Designing a nanobody against a fungal CoA-binding domain-containing protein

The target is a CoA-binding domain-containing protein from Fungi incertae sedis: MASQTALLIREFFSSAEQKFAVVGASADRKKFGNLVLRWYQANGYPAVIAVNPKETTIESLPSVANLSSLPGKPSDYHVSIITPPTITQSVLEEAHKNGIRRVWLQPGAESPAALEYANSNGIKIIAGGPCVLENGIPSAQL

The starting nanobody, numbered sequentially along its chain: QVQLQESGGGLVQAGGSLRLSCAASGSTFGILLMGWYRQAPGKQREFVAISGRTRKMYAGSVKGRFTISRDNAKNTVYLQMNSLEPEDTAVYYCNVAKGLDMYWGQGTQVTVSA

Co-folded model of the target and the binder:
């Protein structure tokens, strides 16, 4: 009996070939956005793309300025979001514009407006506590 | 407001062991992740180990030699460091993640002599 959250998490990691991006990725190794990016690298998702307009590379991974600049089809990506709540709404608007349908808001990135936006626009959203470091699915376990 | 108190650093010969401890106090509700980073002179602070409620993640360079554990009742994280090498010499920093924020201790020196 999987909870709705457990089902959303399983679907977020649909296969080892699933593409991922991290909005709020950071080159600063003291920041949570760096740790999330390294989680993807360490757990079998080495093609993860950083989204940070101030960097072209983070931890030897490509970094793009925004979601519309993701390689290939932006709509193929599932996105981890590590932004202050005041910014998260605009990130979800950008995700929707690019056809991105699955997002994971790390704890602390949520706002009521962002959650309402995702629900109203058909974005499948993981929020309200789950953390990719604790709850993410390593590719070896798919 | 999270305050972190580290202990357990010191001088040890290669092959030896040390156990680091770090207690969190203050506004500790909502701490999800507790862990350890280290910084050698002239290098960027780097990830060593982190513990969630049930999961642990290690840097490749320490996997199999270091073990992280935590006592949630005491808000304390530990790092058991075995088979120490001179390359492990660094200031070790306790950290916690609460929401998007990372909190840091003052650091404890670990020196591994050949």
């Amino acid at each position: 009996m999987a909870s709705q959250t457990a089902l959303l998490i399983r679907e977020f990691f649909s296969s080892a070939e699933q593409k991922f991006a991290v909005v709020g990725a950071s080159a600063d190794r003291k920041k949570f956005g760096n740790l999330v990016l390294r989680w993807y690298q360490a757990n079998g998702y080495p093609a993860v793309i950083a989204v940070n307009p101030k960097e072209t590379t983070i931890e030897s991974l490509p970094s793009v300025a925004n979601l519309s600049s993701l390689p290939g089809k932006p709509s193929d990506y599932h996105v981890s979001i590590i932004t202050p709540p005041t910014i998260t709404q605009s990130v979800l608007e950008e995700a929707h514009k690019n056809g991105i349908r699955r997002v994971w808001l790390q704890p602390g990135a949520e706002s009521p407006a962002a959650l309402e936006y995702a629900n109203s626009n058909g974005i499948k959203i993981i929020a309200g506590g789950p953390c990719v470091l604790e709850n993410g699915i390593p590719s070896a376990q798919l | 407001q999270v305050q972190l108190q580290e202990s357990g650093g010191g001088l040890v010969q290669a092959g030896g062991s040390l156990r680091l401890s770090c207690a969190a106090s203050g506004s500790t509700f909502g701490i999800l992740l507790m862990g350890w980073y280290r910084q050698a002179p002239g290098k960027q602070r780097e990830f060593v180990a982190i513990s969630g409620r049930t999961r642990k993640m290690y840097a490749g360079s320490v996997k199999g030699r270091f073990t992280i554990s935590r006592d949630n009742a005491k808000n304390t994280v530990y790092l058991q460091m075995n088979s120490l090498e001179p390359e492990d010499t660094a200031v070790y920093y306790c950290n916690v993640a609460k929401g998007l924020d990372m909190y840091w201790g003052q650091g404890t020196q670990v020196t591994v002599s050949a």

However plausible they look, the structures and binding effects described here are computed predictions, not measurements.

1. If we introduce L33F/T54V/M102K, we see much looser predicted binding. In the starting binder, L33 in CDR1 rests against target F32 and L133, T54 in CDR2 hydrogen-bonds to target E134, and M102 in CDR3 lies against target K31 and F32. The mutant has no reliable pose, so we can only infer causes: valine lacks threonine's hydroxyl, and the new lysine brings positive charge near target K31. The starting design remains the current lead.

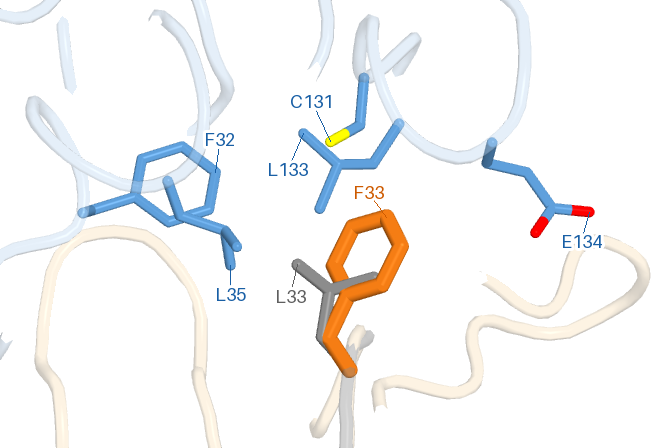
L33F overlaid on the earlier pose near target F32, L35 and L133, with the old side chain gray, the new one orange and target residues blue. Throughout, dashed lines are the polar contacts of just the one model drawn; the description keeps to bonds found in a majority of the models.

2. Next comes L32N/M57E, and the predicted call is sharply reduced binding. Binder L32 in CDR1 touches target C131, and M57 in CDR2 leans on target W39. Both changes put polar groups at nonpolar contacts, which may be why no convincing complex emerges.

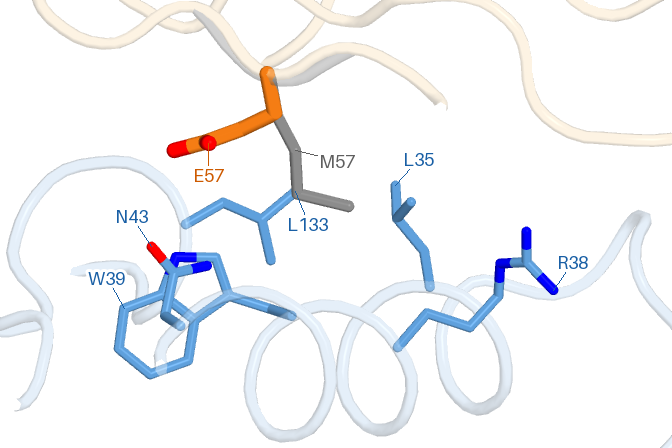
M57E overlaid on the earlier pose near target L35, R38, W39 and L133.

3. Here we model M57Y/L100I, and it appears to enhance binding. Binder Y57 keeps methionine's contact with target W39, reaches target L133, and hydrogen-bonds to both W39 and the L133 backbone. In CDR3, I100 retains leucine's contacts with target I82, T83, G108 and A109, adding P84 and a backbone-to-backbone hydrogen bond with P107.

Elsewhere, binder L32 shifts from target C131 to P107. Binder R55 and W104 gain hydrogen bonds to the target backbone at L133 and K30, respectively, while binder Q44 loses its bond to the backbone of target R29. Either tyrosine's ring and hydroxyl or a closer fit of isoleucine could explain the gain, and both changes enter the current lead.

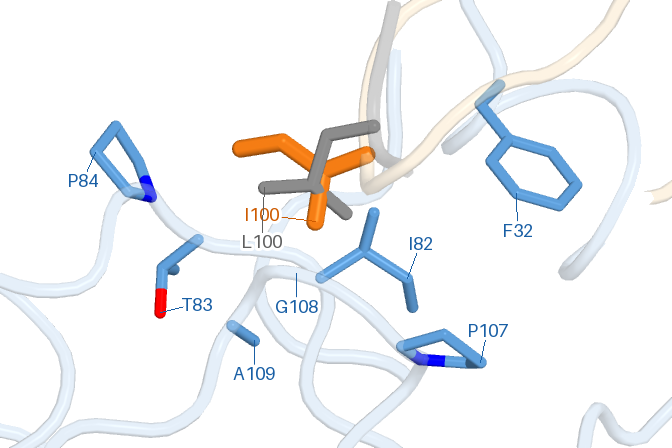
L100I among target I82, T83, P84, P107, G108 and A109.

4. L32M/T54A makes predicted binding far weaker. In the current lead, L32 touches target P107, and T54 bonds to target E134 through both backbone and side chain. The mutant cannot be placed with confidence. Losing the hydroxyl at 54 is a plausible cause, as in mutant 1, but the methionine may also contribute.

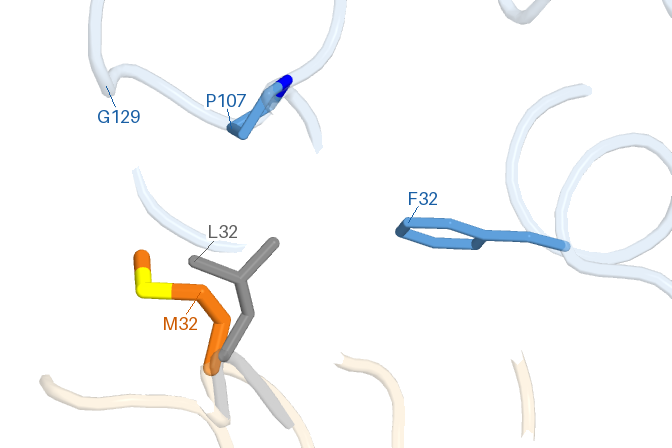
L32M overlaid on the earlier pose near target F32, P107 and G129.

5. L33F/I100K/M102F versus the current lead: much weaker in the prediction. Binder L33 normally meets target F32 and L133, I100 nestles against the target loops around I82 and G108, and M102 touches target K31, F32 and L35. With no dependable new pose, we can only suspect that lysine's charge is unwelcome or that the rings crowd target F32.

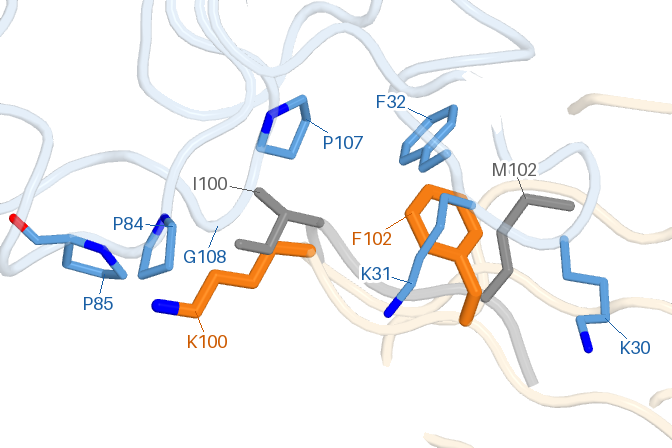
I100K/M102F overlaid on the earlier pose near target K31, F32, P84 and P107.

6. The L32W/M102E mutant is expected to lose much of its affinity, and its placement is uncertain. Tryptophan adds bulk where binder L32 meets target P107. Glutamate at 102 might seem a good partner for target K31, but the methionine it replaces also touches target F32 and L35, which probably prefer a nonpolar neighbor.

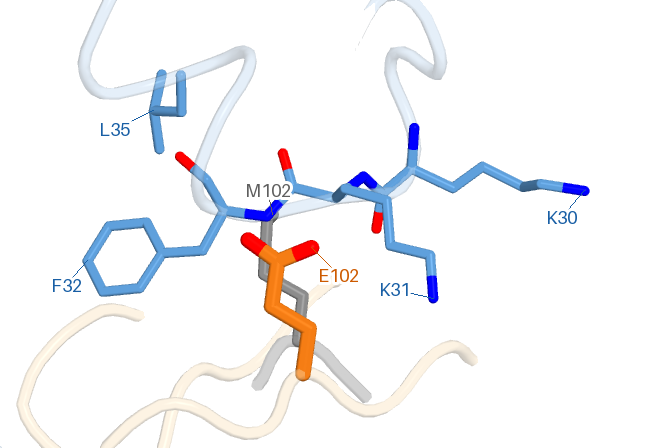
M102E overlaid on the earlier pose near target K30, K31, F32 and L35.

7. If we introduce Y57G, the model gives far looser binding and no settled pose. Glycine removes the ring that lies against target W39 and L133, along with the hydrogen-bonding hydroxyl, and it makes the backbone more flexible. Because this change comes alone, it shows that the predicted complex depends on binder position 57.

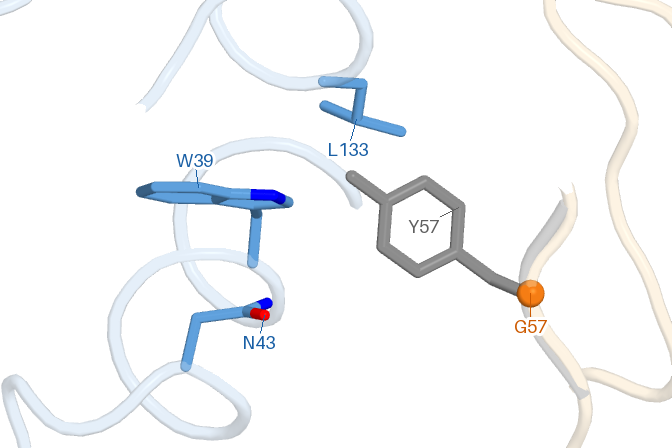
Y57G overlaid on the earlier pose near target W39, N43 and L133.

8. For T54Y/R55Y/A97L, the predicted call is greatly reduced binding. In the current lead, T54 bonds to target E134, while its CDR2 neighbor R55 bonds to the target backbone at L133, E134 and G136. A97 in CDR3 touches target F32. The new contacts are uncertain, but tyrosine cannot match arginine's several hydrogen-bond donors, and the larger residues at 54 and 97 may not fit.

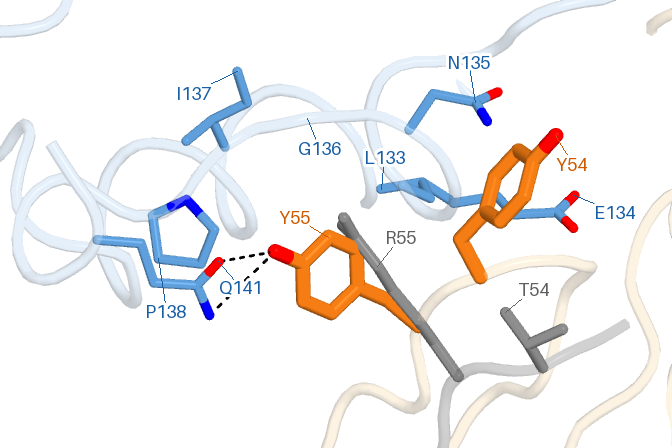
T54Y/R55Y beside target L133, E134, N135 and G136.

9. What is modeled in this case is R55Q/A97I/M102E, and it appears to impair binding severely. No trustworthy pose results. Glutamine may fall short of the target backbone that binder R55 reaches, while the other changes bring bulk and charge to contacts with target F32. We cannot separate these effects.

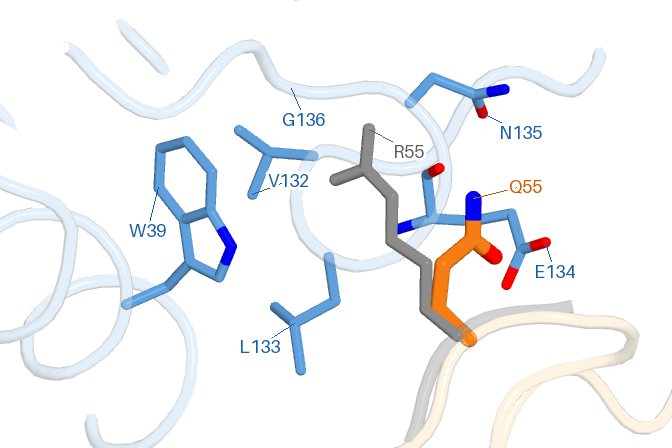
R55Q overlaid on the earlier pose near target L133, E134, N135 and G136.

10. R55Y/G99S makes computed binding much weaker, leaving the arrangement unresolved. Binder G99 in CDR3 only grazes target F32, P107 and G108, whereas R55 hydrogen-bonds to the target backbone and lies along target E134 and N135. Losing arginine seems the likelier cause, although G99S is not tested alone.

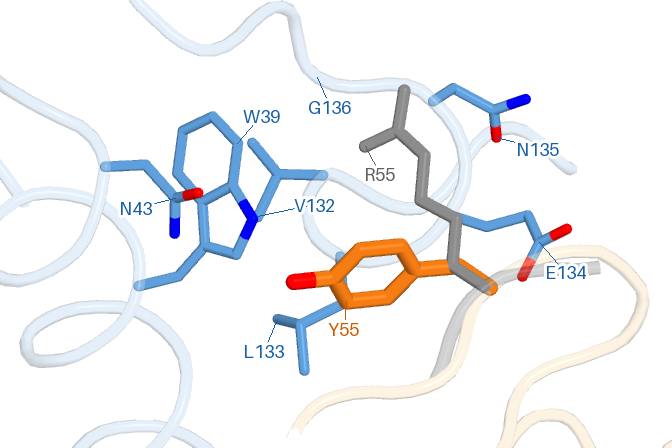
R55Y overlaid on the earlier pose near target L133, E134, N135 and G136.

11. I100N versus the current lead: predicted to be far weaker, with no reliable binding mode. Binder I100 fits against target I82, T83, P84, G108 and A109. Asparagine is not much smaller, but it is polar, so this site probably rewards the burial of a hydrophobic side chain.

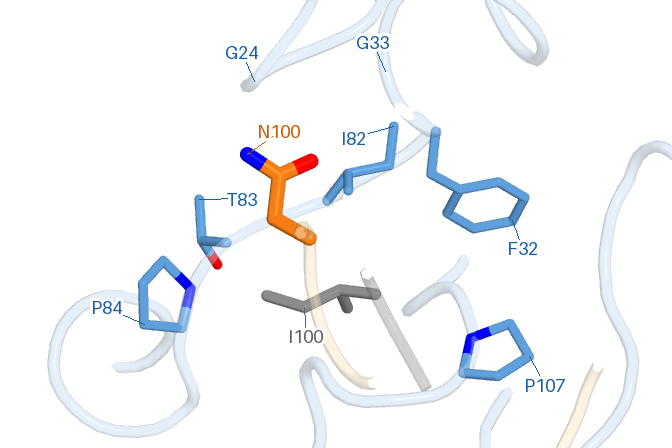
I100N among target F32, I82, T83, P84 and P107.

12. The R55N/Y57L/G99I mutant is predicted to lose a great deal of affinity. It shortens the side chain that reaches the target backbone around E134, removes the ring and hydroxyl beside target W39, and adds bulk near target G108. Any of these could explain the lack of a well-defined complex.

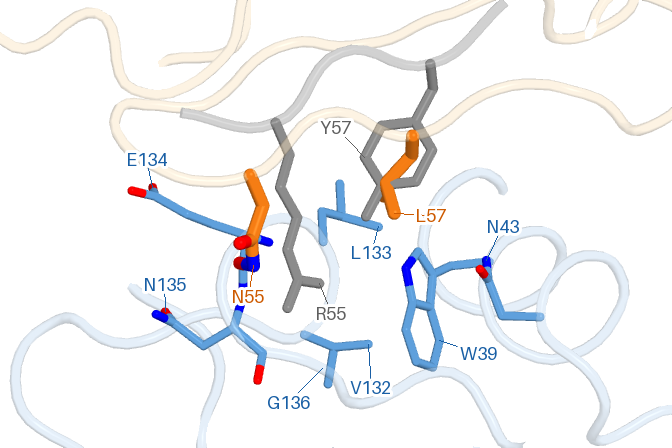
R55N/Y57L beside target W39, L133, E134 and G136.

13. If we introduce R53K, we see tighter predicted binding. This CDR2 residue bonds to target E134 through its own backbone both before and after, and it keeps its positive charge. A hydrogen bond appears elsewhere, between binder framework Y37 and target R38, but the local contacts do not explain the gain. R53K joins the current lead.

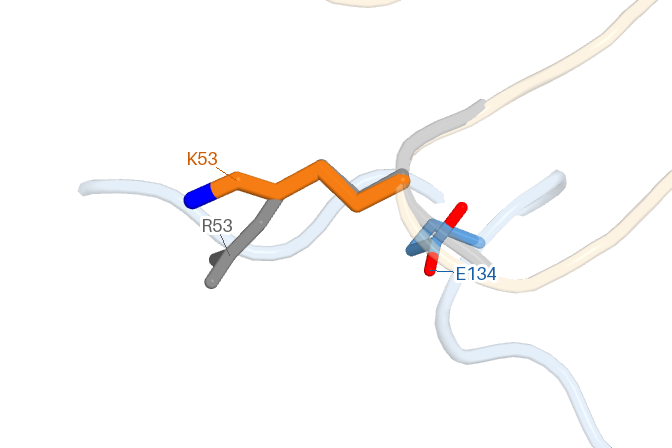
R53K beside target E134.

14. Now consider A97G, where the predicted call is strongly reduced binding. Binder A97 sets its methyl group against target F32, and with glycine there is no confident placement. The lost contact, or extra flexibility at the base of CDR3, may be responsible.

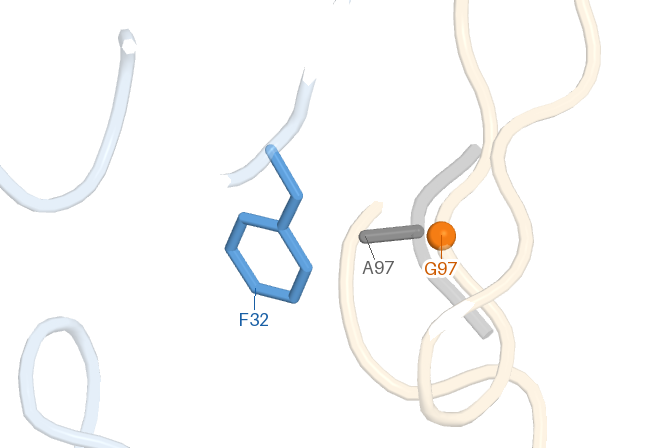
A97G overlaid on the earlier pose beside target F32.

15. This time we model F29D/G99Q/M102L, and it appears to enhance binding. Binder Q99 now rests on target G108, which glycine only brushes. L102 keeps methionine's contacts with target K31 and F32 and trades target L35 for K30; leucine plausibly suits the aromatic ring and the lysines' hydrocarbon stems. Binder position 29 in CDR1 makes no steady contact before or after, and the bond from binder Y37 to target R38 disappears. No one change can take the credit, and all three enter the current lead.

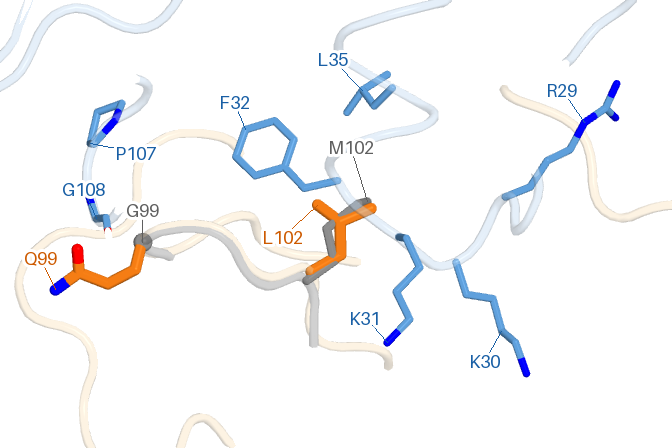
G99Q/M102L near target K30, K31, F32 and G108.

16. L102V makes predicted binding far weaker, and no clear pose remains. Valine is still hydrophobic, but it is shorter and branches closer to the backbone. It probably cannot reach target K31 and F32 as both leucine and methionine do.

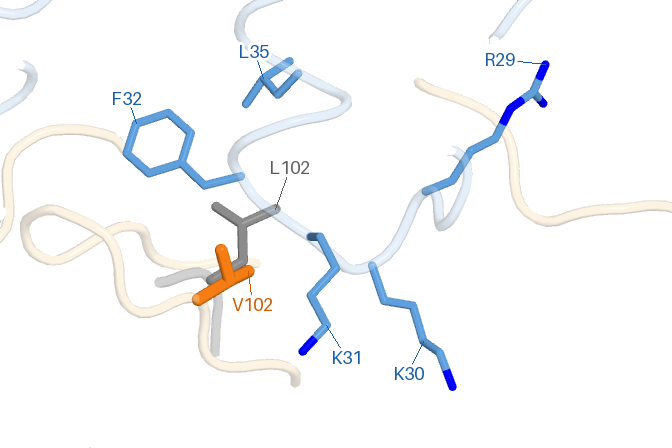
L102V overlaid on the earlier pose near target K30, K31 and F32.

17. G52L/I100V/L102V versus the current lead: much weaker, as computed, with uncertain geometry. Leucine adds bulk where G52 in CDR2 skims target E134, and the valines shorten the side chains facing target I82 and F32. Since L102V alone produces a large predicted loss, we learn little about the other two changes.

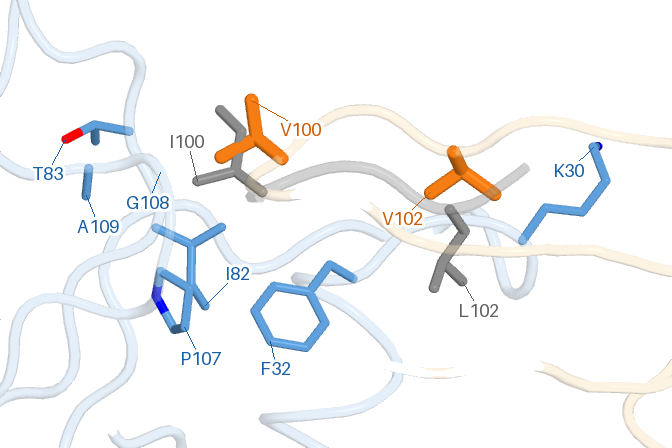
I100V/L102V near target K30, F32, I82, P107 and G108.

The best design overall is mutant 15, which carries F29D/R53K/M57Y/G99Q/L100I/M102L. Its interface is confidently modeled, and it is predicted to bind far better than the start.

Its sequence is: QVQLQESGGGLVQAGGSLRLSCAASGSTDGILLMGWYRQAPGKQREFVAISGKTRKYYAGSVKGRFTISRDNAKNTVYLQMNSLEPEDTAVYYCNVAKQIDLYWGQGTQVTVSA

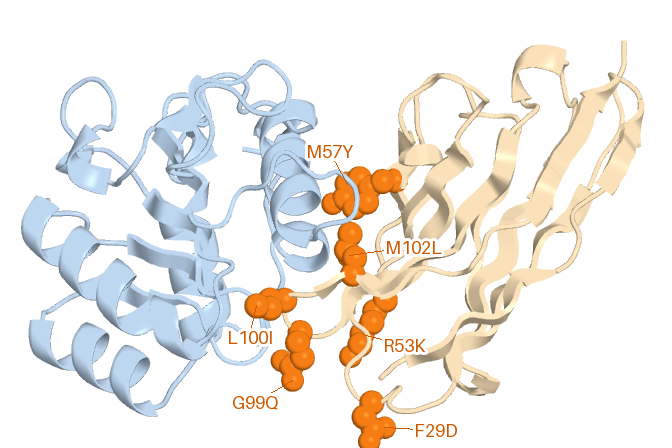
The whole final complex, with the target pale blue, the binder pale orange and side chains that differ from the start as orange spheres.

What does this target want from a binder? In CDR3, the predictions favor hydrophobic side chains of a particular shape: isoleucine at 100 against the target loops around I82 and G108, leucine or methionine at 102 along target K31 and F32, and alanine at 97 against that same F32. Glutamine is accommodated at 99. Binder L32 and L33 add nonpolar contact around target F32, while framework Q44, R45 and W104 hold target R29 and K30.

In CDR2, the predictions favor hydrogen bonding: lysine at 53 and threonine at 54 at target E134, arginine at 55 reaching the neighboring target backbone, and tyrosine at 57 against target W39 and L133.

The clearest things to avoid, from single changes, are glycine at binder 57 or 97, asparagine at 100 and valine at 102. The predictions also disfavor charge at 100 or 102 and replacing binder L32, L33, T54 or R55, though that advice rests only on combined changes and is less certain.